Biochemist: The target is acetolactate synthase from Roseobacteraceae, possibly one domain of it: MKRLTRYKHARAESHARAIPERGAHLWVWGRAFVSAVLTLSSPAFAQSENLLPVPSGQPVHLSDVLLDNNPGELWVRFRFIAPKIGSTVGRIGYDVASADMEHLCQTLAVAYVAKYELDPARIVISLSDRSIEFGRSEPDATQFFEAYRLEQSQCIWEGL

The starting minibinder is: MEEIREEVYARMREAAERGELDDVNAEDIEMHFHRKFLGKVPKGDEAALMKIIKEAVAYYLKNR

Backbone model:
């Protein structure tokens, strides 16, 4: 349990909305400028609302980005919703989902960290088949996790 | 898989008895066990592993 002891309550509240990534329009209200590229994700907001391309082709969207800040060690958690990992038909298993998570780290997470000039000791990518409140265990949900560190903008998997 | 279940529950019980679960969030515990056992189960059993982990974490965090 050594690692679990080190996973004390990182300042969960410090991650609230520091940088919201849901729905471009929520982000935009802070800056008139932003309308640009965005995004036209607009008409697709309702369904492909932030759908992100991943190798499996499954639908994935970003739910939360949490900045778990401890003195000297920042973890940035990218929490995604991927309904098919919990589906009873055509279910996306972990071996397929792990490639999707690596892709999300290497594309979305790297860009996010660079854009906001963060220096994380660890990036955590998670997929969940449904929305789960951070810090709660929901046994009926399916959820997968991967952890990475960044070296020169490359996600280095920290498995094992 | 029963060996893994027994180990997860034993480790959670030990952590609870030592007060080590008081400040730990569920996702970190779940990720810890996922990473520990990921390479020790057949590929087809990985979802079952996650379910075992989540059930144990839910039980012990509810009762900590």
């Amino acid at each position: 349990m050594k690692r679990l002891t080190r996973y004390k309550h990182a300042r969960a509240e410090s991650h609230a909305r520091a940088i919201p990534e849901r729905g471009a329009h929520l982000w935009v209200w802070g800056r008139a400028f932003v309308s640009a590229v965005l995004t036209l994700s607009s008409p697709a907001f309702a369904q492909s609302e932030n759908l992100l391309p991943v190798p499996s082709g499954q639908p994935v969207h970003l739910s939360d980005v949490l900045l778990d800040n401890n003195p000297g060690e920042l973890w940035v958690r990218f929490r995604f919703i991927a309904p098919k990992i919990g589906s009873t038909v055509g279910r996306i298993g972990y071996d397929v989902a792990s490639a999707d998570m690596e892709h999300l780290c290497q594309t979305l997470a790297v860009a996010y960290v660079a854009k906001y000039e963060l220096d994380p000791a660890r990036i955590v990518i998670s997929l969940s088949d449904r929305s789960i409140e951070f810090g709660r265990s929901e046994p009926d949900a399916t959820q997968f996790f991967e952890a990475y560190r960044l070296e020169q903008s490359q996600c280095i998997w920290e498995g094992l | 898989m029963e060996e893994i279940r027994e180990e997860v529950y034993a480790r959670m019980r030990e952590a609870a008895e030592r007060g080590e679960l008081d400040d730990v969030n569920a996702e970190d515990i779940e990720m810890h066990f996922h990473r520990k056992f990921l390479g020790k189960v057949p590929k087809g059993d990985e979802a079952a592993l996650m379910k075992i982990i989540k059930e144990a974490v839910a039980y012990y965090l509810k009762n900590r």

Structural biologist: Every structure and every effect on binding here is a computational prediction, not a measurement.

Biochemist: The first step makes three swaps in the binder: Ala15Ile, Glu27Gln and Glu46Arg. Ala15 touches target Met1, Glu27 pairs with target Arg79 beside Phe134 and Phe145, and Glu46 lies against target Tyr94. Does the variant gain or lose affinity?

Structural biologist: It is predicted to lose a great deal, and no reliable complex emerges. Neutral glutamine cannot keep the salt bridge to Arg79, which may matter, but any of the swaps could be responsible.

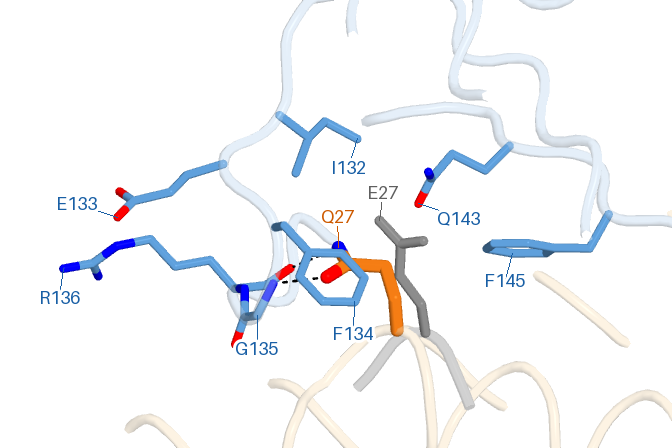
Glu27Gln near target Phe134, Gln143 and Phe145, with the old side chain gray, the new one orange and target residues blue. Only one of the repeated predictions is pictured each time, with dashes for its possible hydrogen bonds; the text follows the consensus of the predictions, so the two can differ.

Biochemist: Next come Asp22Leu, Ala26Glu and Met31Val. Asp22 has no steady partner, Ala26 sits against target residues Gly135 to Ser137, and Met31 meets target Trp75, Val124 and Phe145. What is the consequence for binding?

Structural biologist: Greatly reduced predicted binding, with no convincing placement. Glutamate might crowd that target loop, or valine might fall short of methionine's hydrophobic partners.

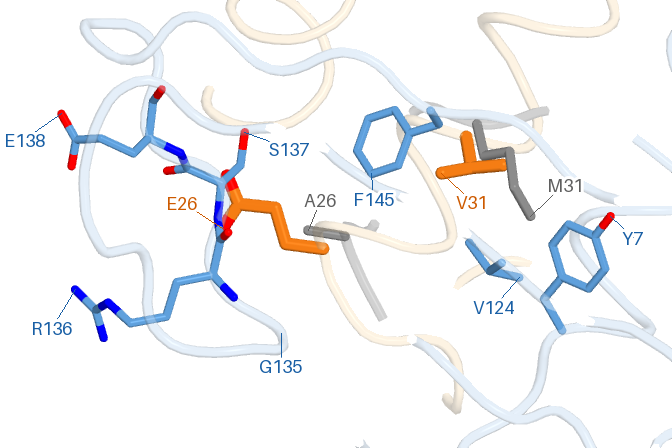
Met31Val and Ala26Glu laid onto the earlier pose, near target Val124, Ser137 and Phe145.

Biochemist: Now Glu20Asp, Lys51Arg and Lys54Arg. Glu20 grazes target Met1 and Lys51 grazes target Pro139, while Lys54 touches Pro139 and hydrogen-bonds to target Ser137 and Gln143. Weaker or stronger?

Structural biologist: Weaker, by prediction, and the pose is uncertain. All the charges are preserved, so shape seems the likelier problem. Lys54 has the most contacts to lose, though this step doesn't isolate it.

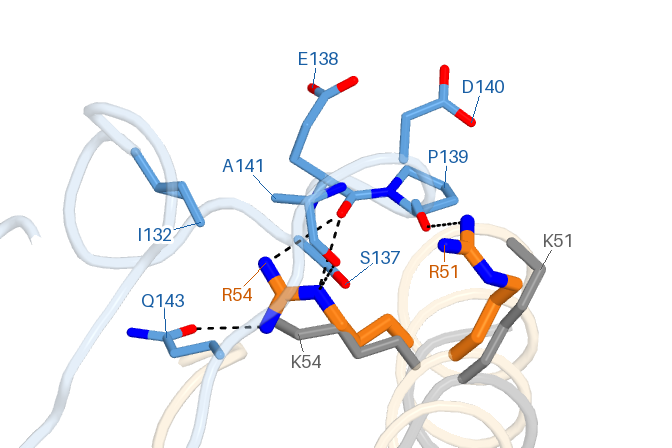
Lys54Arg and Lys51Arg near target Ser137, Pro139 and Gln143.

Biochemist: What would you expect from Lys54His alone, given lysine's bonds to target Ser137 and Gln143?

Structural biologist: It probably weakens binding. Histidine rests against target Thr142 and Gln143 but makes neither hydrogen bond. A short, rigid ring seems a poor substitute for lysine's flexible reach.

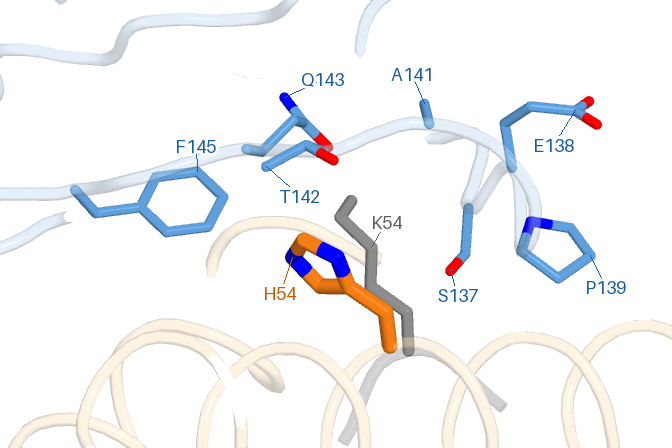
Lys54His near target Ser137, Thr142 and Gln143.

Biochemist: Binder Ala47 only brushes target Arg91. Does Ala47Glu damage the interface?

Structural biologist: Yes, predicted binding suffers. Yet glutamate forms a salt bridge with Arg91, and binder Asp23 gains one with target Arg6. These contacts don't explain the loss, and they show that an added charge pair is no guarantee.

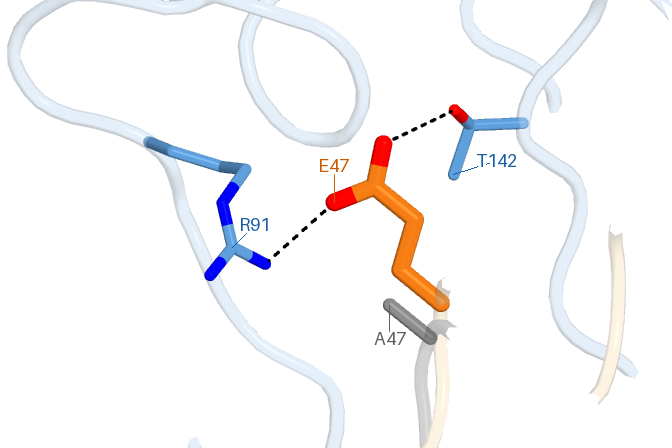
Ala47Glu near target Arg91 and Thr142.

Biochemist: Asp23, in a binder loop, skims target Tyr7. Would Asp23Thr improve on the parent sequence, our best so far?

Structural biologist: No, it's predicted to be a lateral change. Threonine finds no steady partner, and the aspartate apparently contributes little.

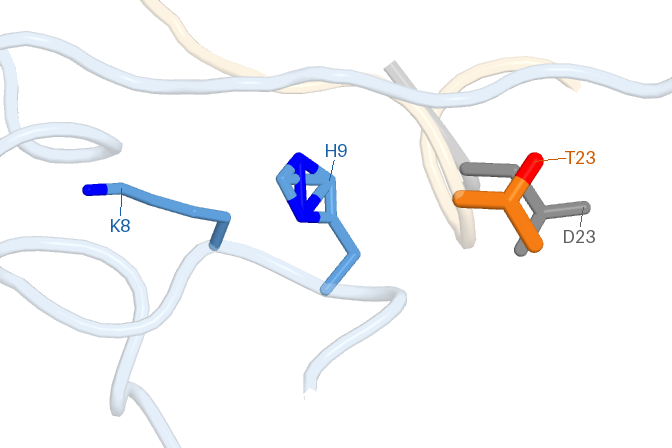
Asp23Thr near target Lys8 and His9.

Biochemist: Does Asp23Tyr, at that same slight contact with target Tyr7, gain or lose affinity?

Structural biologist: Neither; computed affinity is about the same. Tyrosine just reaches target Arg3, and binder Met50 picks up target Gln143. Position 23 seems too peripheral for size or charge to matter much. The parent sequence is still the starting design.

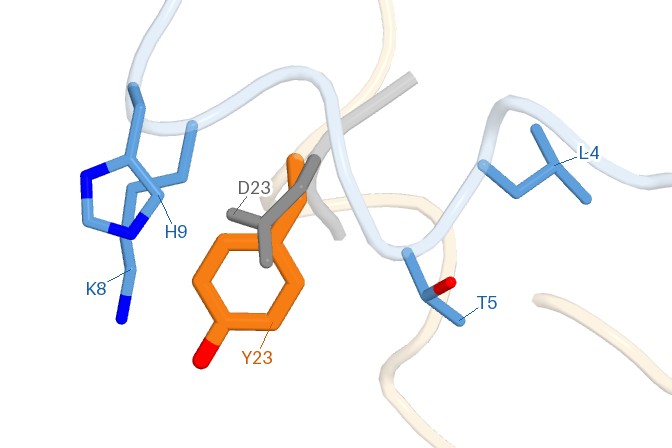
Asp23Tyr near target Leu4, Thr5, Lys8 and His9.

Biochemist: Take Leu38Lys, Glu46Gly and Ala47Lys together. Leu38 and Glu46 both lean on target Tyr94, and Ala47 is at the edge of target Arg91. What happens to binding?

Structural biologist: It is reduced in the prediction, and the binder shifts. Lys38 hydrogen-bonds to Tyr94 and pairs with target Glu146. Lys47 reaches target Arg91, Thr142 and the Gly86 backbone, while Gly46 hardly meets target Phe144. Glycine removes packing and tends to loosen helices, which might outweigh the new bonds, but I can't separate the effects.

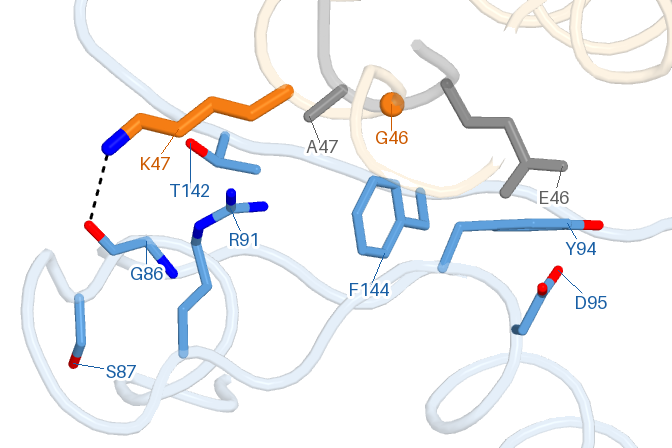
Ala47Lys and Glu46Gly near target Gly86, Arg91, Tyr94 and Phe144.

Biochemist: Then Val24Ile, Ile29Leu and Lys43Gln. Val24 touches target Leu4, Ile29 grazes it, and Lys43 grazes target Asp95. Weaker or stronger?

Structural biologist: Neither, as modelled. Gln43 hydrogen-bonds to Asp95, while Ile24 and Leu29 have no lasting target contacts. The changes may be individually minor, or they may cancel.

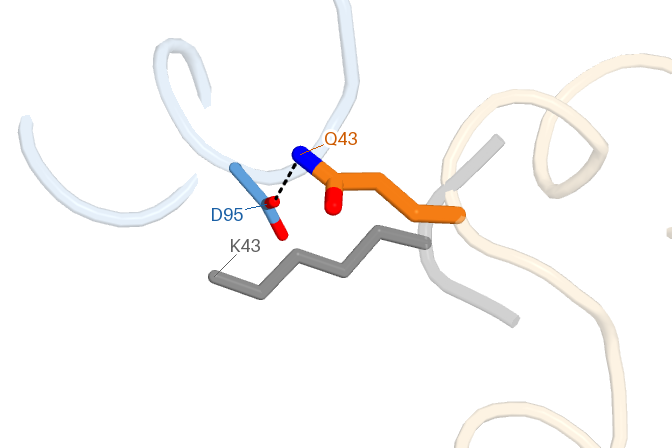
Lys43Gln beside target Asp95.

Biochemist: Glu30, on the binder's second helix, hydrogen-bonds to target Ser137 and lies against Phe145. What should Glu30Ile do?

Structural biologist: Probably weaken binding severely; no dependable complex is predicted. Isoleucine might suit a phenylalanine neighbour, but its branched hydrocarbon cannot bond to serine, so this spot seems to need a polar tip.

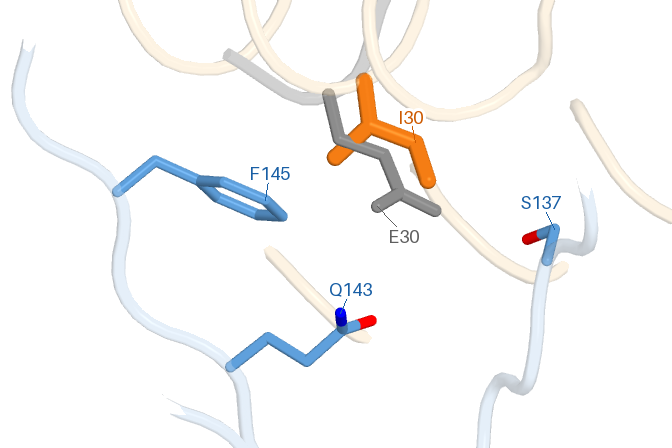
Glu30Ile near target Ser137, Gln143 and Phe145.

Biochemist: Binder Phe33 rests on target Met1. Does Phe33Tyr harm the interface?

Structural biologist: No, predicted binding holds. The ring keeps that contact, and the hydroxyl apparently adds little. Elsewhere, binder Ala47 gains target Phe144 and binder Glu30 loses target Phe145. The parent sequence stays.

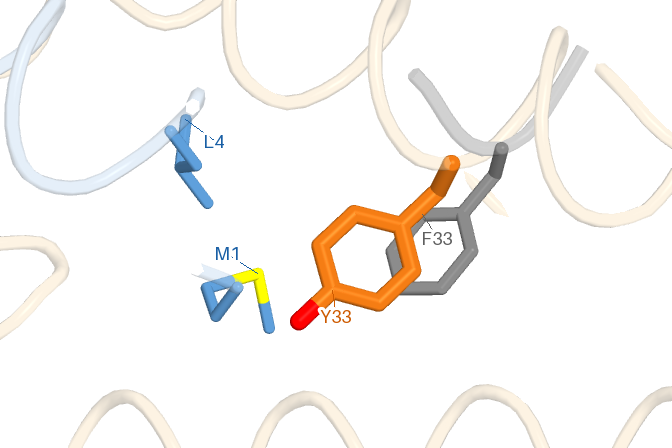
Phe33Tyr near target Met1 and Leu4.

Biochemist: Asp28, also on the second helix, touches target Tyr7 and forms a salt bridge with Arg77. Would Asp28His improve our hit?

Structural biologist: Yes, a predicted improvement, and it becomes the parent sequence. Histidine hydrogen-bonds to target Asp68, Asn70 and Arg77. That patch carries both charges, so a neutral side chain able to donate and accept may suit it better than an acid. Binder Arg35 also no longer sits close to the like-charged target Arg122.

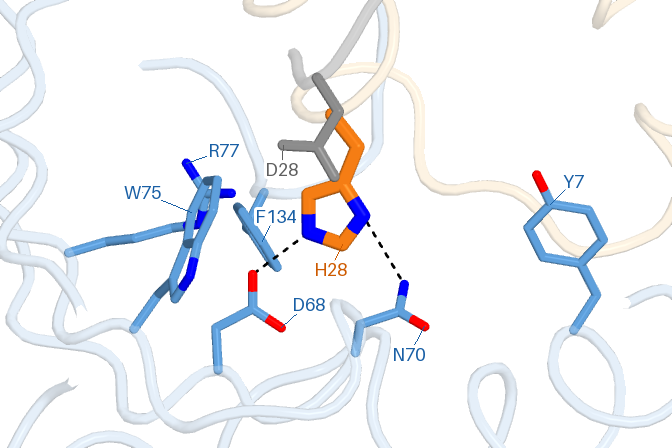
Asp28His near target Asp68, Asn70 and Arg77.

Biochemist: In this parent sequence, Met31 nestles among target Trp75, Val124, Phe145 and Ala147. Does Met31Phe gain or lose affinity?

Structural biologist: It loses heavily in the prediction, with no trustworthy pose. Both residues are hydrophobic, so shape is the likely issue: methionine can bend into a space that may exclude a rigid ring.

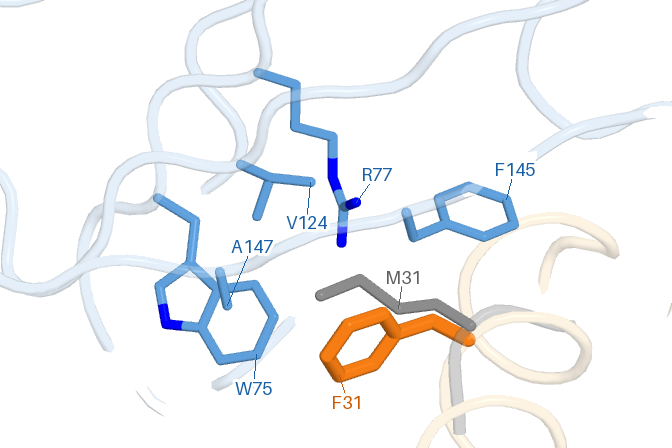
Met31Phe laid onto the earlier pose, near target Trp75, Val124, Phe145 and Ala147.

Biochemist: Binder His34 contacts target Tyr94, Phe144 and Phe145. How would you summarise His34Gln?

Structural biologist: Greatly enhanced predicted binding, so it joins His28 in the parent sequence. Glutamine stays against Phe145 and hydrogen-bonds to its backbone. The flexible amide probably reaches a strand edge that histidine could not satisfy. Binder Glu27 also gains a bond to target Gln143, and binder Gly19 one to target Lys8, although binder Arg35 loses its bond to target Glu158.

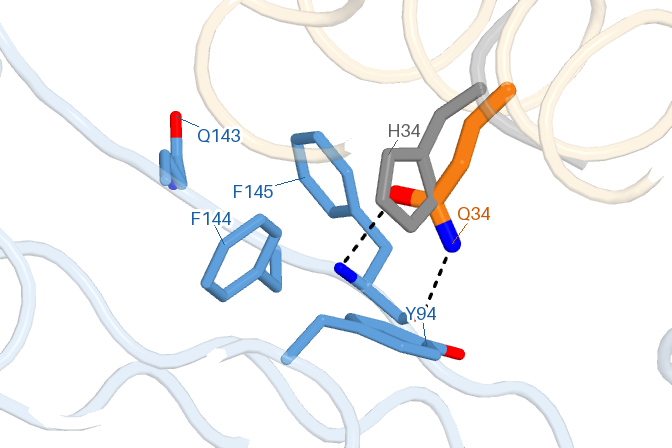
His34Gln near target Tyr94, Phe144 and Phe145.

Biochemist: Now Lys54His on this background, where lysine bonds to target Ser137 and Gln143 and lies along Glu138 and Pro139. Weaker or stronger?

Structural biologist: Much weaker, as computed. Histidine bonds to Ser137 and the backbones of target Glu138 and Ala141, but loses Gln143. The binder's Gly19 bond to target Lys8 goes too. Both histidine variants lack the Gln143 bond, suggesting that this link, or lysine's charge, matters more than extra bonds along the loop.

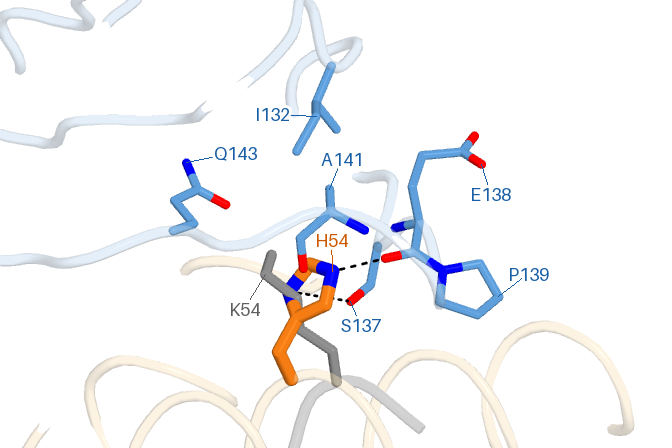
Lys54His near target Ser137, Glu138, Ala141 and Gln143.

Biochemist: Asn25, just before the binder's second helix, touches target Phe134. What do you expect of Asn25Pro?

Structural biologist: It probably weakens binding sharply. Proline keeps Phe134 and adds target Tyr7, but binder Gly19 and Lys51 lose their contacts with target Lys8 and Thr142, respectively. Asparagine often caps the start of a helix, so proline may disturb how that helix is presented.

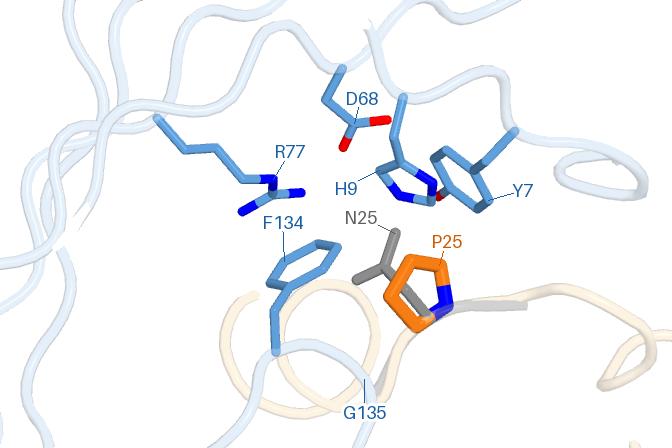
Asn25Pro near target Tyr7 and Phe134.

Biochemist: This step combines His28Thr, Leu38Met and Ala48Glu. His28 now touches target Tyr7 and Trp75 and bonds to Arg77, Leu38 meets target Tyr94, and Ala48 has no steady partner. Is the interface damaged?

Structural biologist: No, predicted binding benefits, and all three enter the parent sequence. Thr28 keeps histidine's contacts, Met38 reaches target Phe144 as well as Tyr94, and Glu48 stays off the target. Binder Asn25 gains a bond to target Asp68, and binder Gln34 one to Tyr94, while binder Ala26 loses some loop contact. Fuller packing around the aromatic rings may help, but no single swap can take the credit.

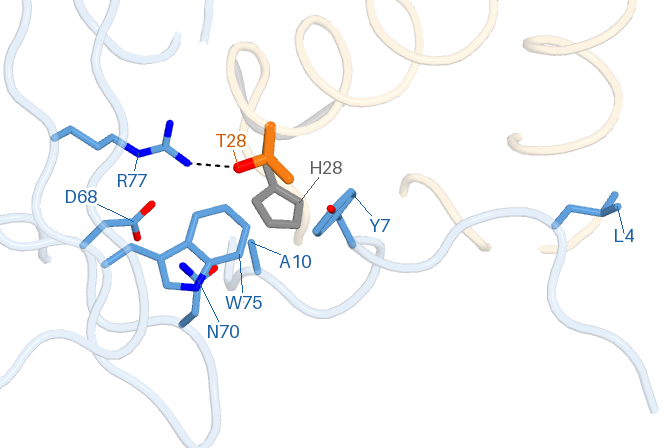
His28Thr near target Tyr7, Trp75 and Arg77.

Biochemist: Binder Lys54 still bonds to target Ser137 and Gln143, and now lies against Glu138 and Ala141. Would Lys54Tyr be an improvement?

Structural biologist: No, a large predicted setback, leaving no credible docking arrangement. As with histidine, a ring seems unable to replace a slender, charged chain along this loop.

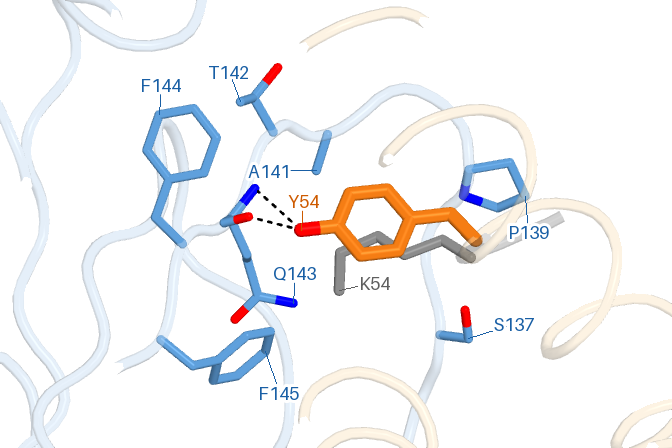
Lys54Tyr near target Ser137, Ala141 and Gln143.

Biochemist: And Met31Tyr, where methionine still meets target Trp75, Val124, Phe145 and Ala147? Is affinity gained or lost?

Structural biologist: Predicted affinity falls steeply, and the placement becomes unreliable. Tyrosine presumably shares phenylalanine's shape problem while bringing a hydroxyl into hydrophobic surroundings.

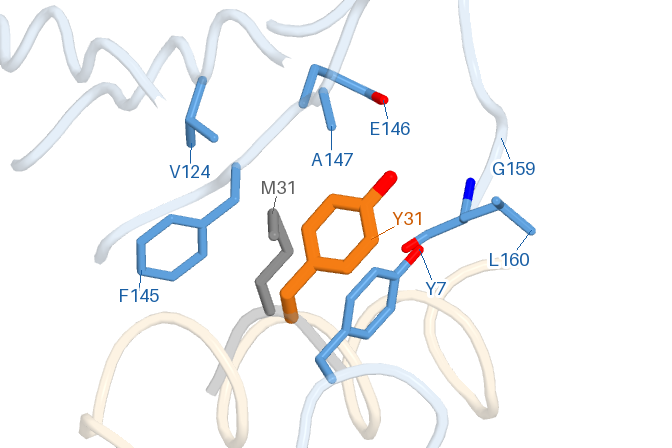
Met31Tyr laid onto the earlier pose, near target Val124, Phe145 and Ala147.

Biochemist: Which design comes out best overall?

Structural biologist: The one carrying Asp28Thr, His34Gln, Leu38Met and Ala48Glu relative to the start. It is predicted to bind far better, with a confidently modelled interface.

Its sequence is: MEEIREEVYARMREAAERGELDDVNAETIEMHFQRKFMGKVPKGDEAELMKIIKEAVAYYLKNR

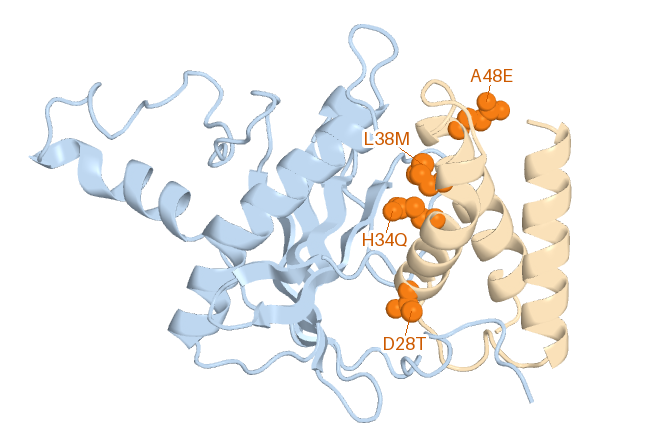
The final complex, with the target pale blue, the binder pale orange and side chains that differ from the start as orange spheres.

Biochemist: So what does this target want from a binder?

Structural biologist: The predictions favor a second helix gathered around target Phe145. They favor flexible, hydrophobic methionine at binder position 31, glutamine at 34 to bond with the target backbone, and glutamate at 30 to reach target Ser137. Neutral histidine or threonine suits position 28, facing target Arg77. On the third helix they favor lysine at 54, linking target Ser137 and Gln143, and they leave position 25 as asparagine.

Glu27 paired with target Arg79 and Met38 against target Tyr94 and Phe144 also feature in the best model, though neither position is tested alone. Positions 23 and 33 tolerate the swaps tried.

The predictions disfavor rings at 31 or 54, isoleucine at 30, proline at 25 and glutamate at 47. Here, the fit of the central side chains appears to count for more than additional charge pairs at the rim.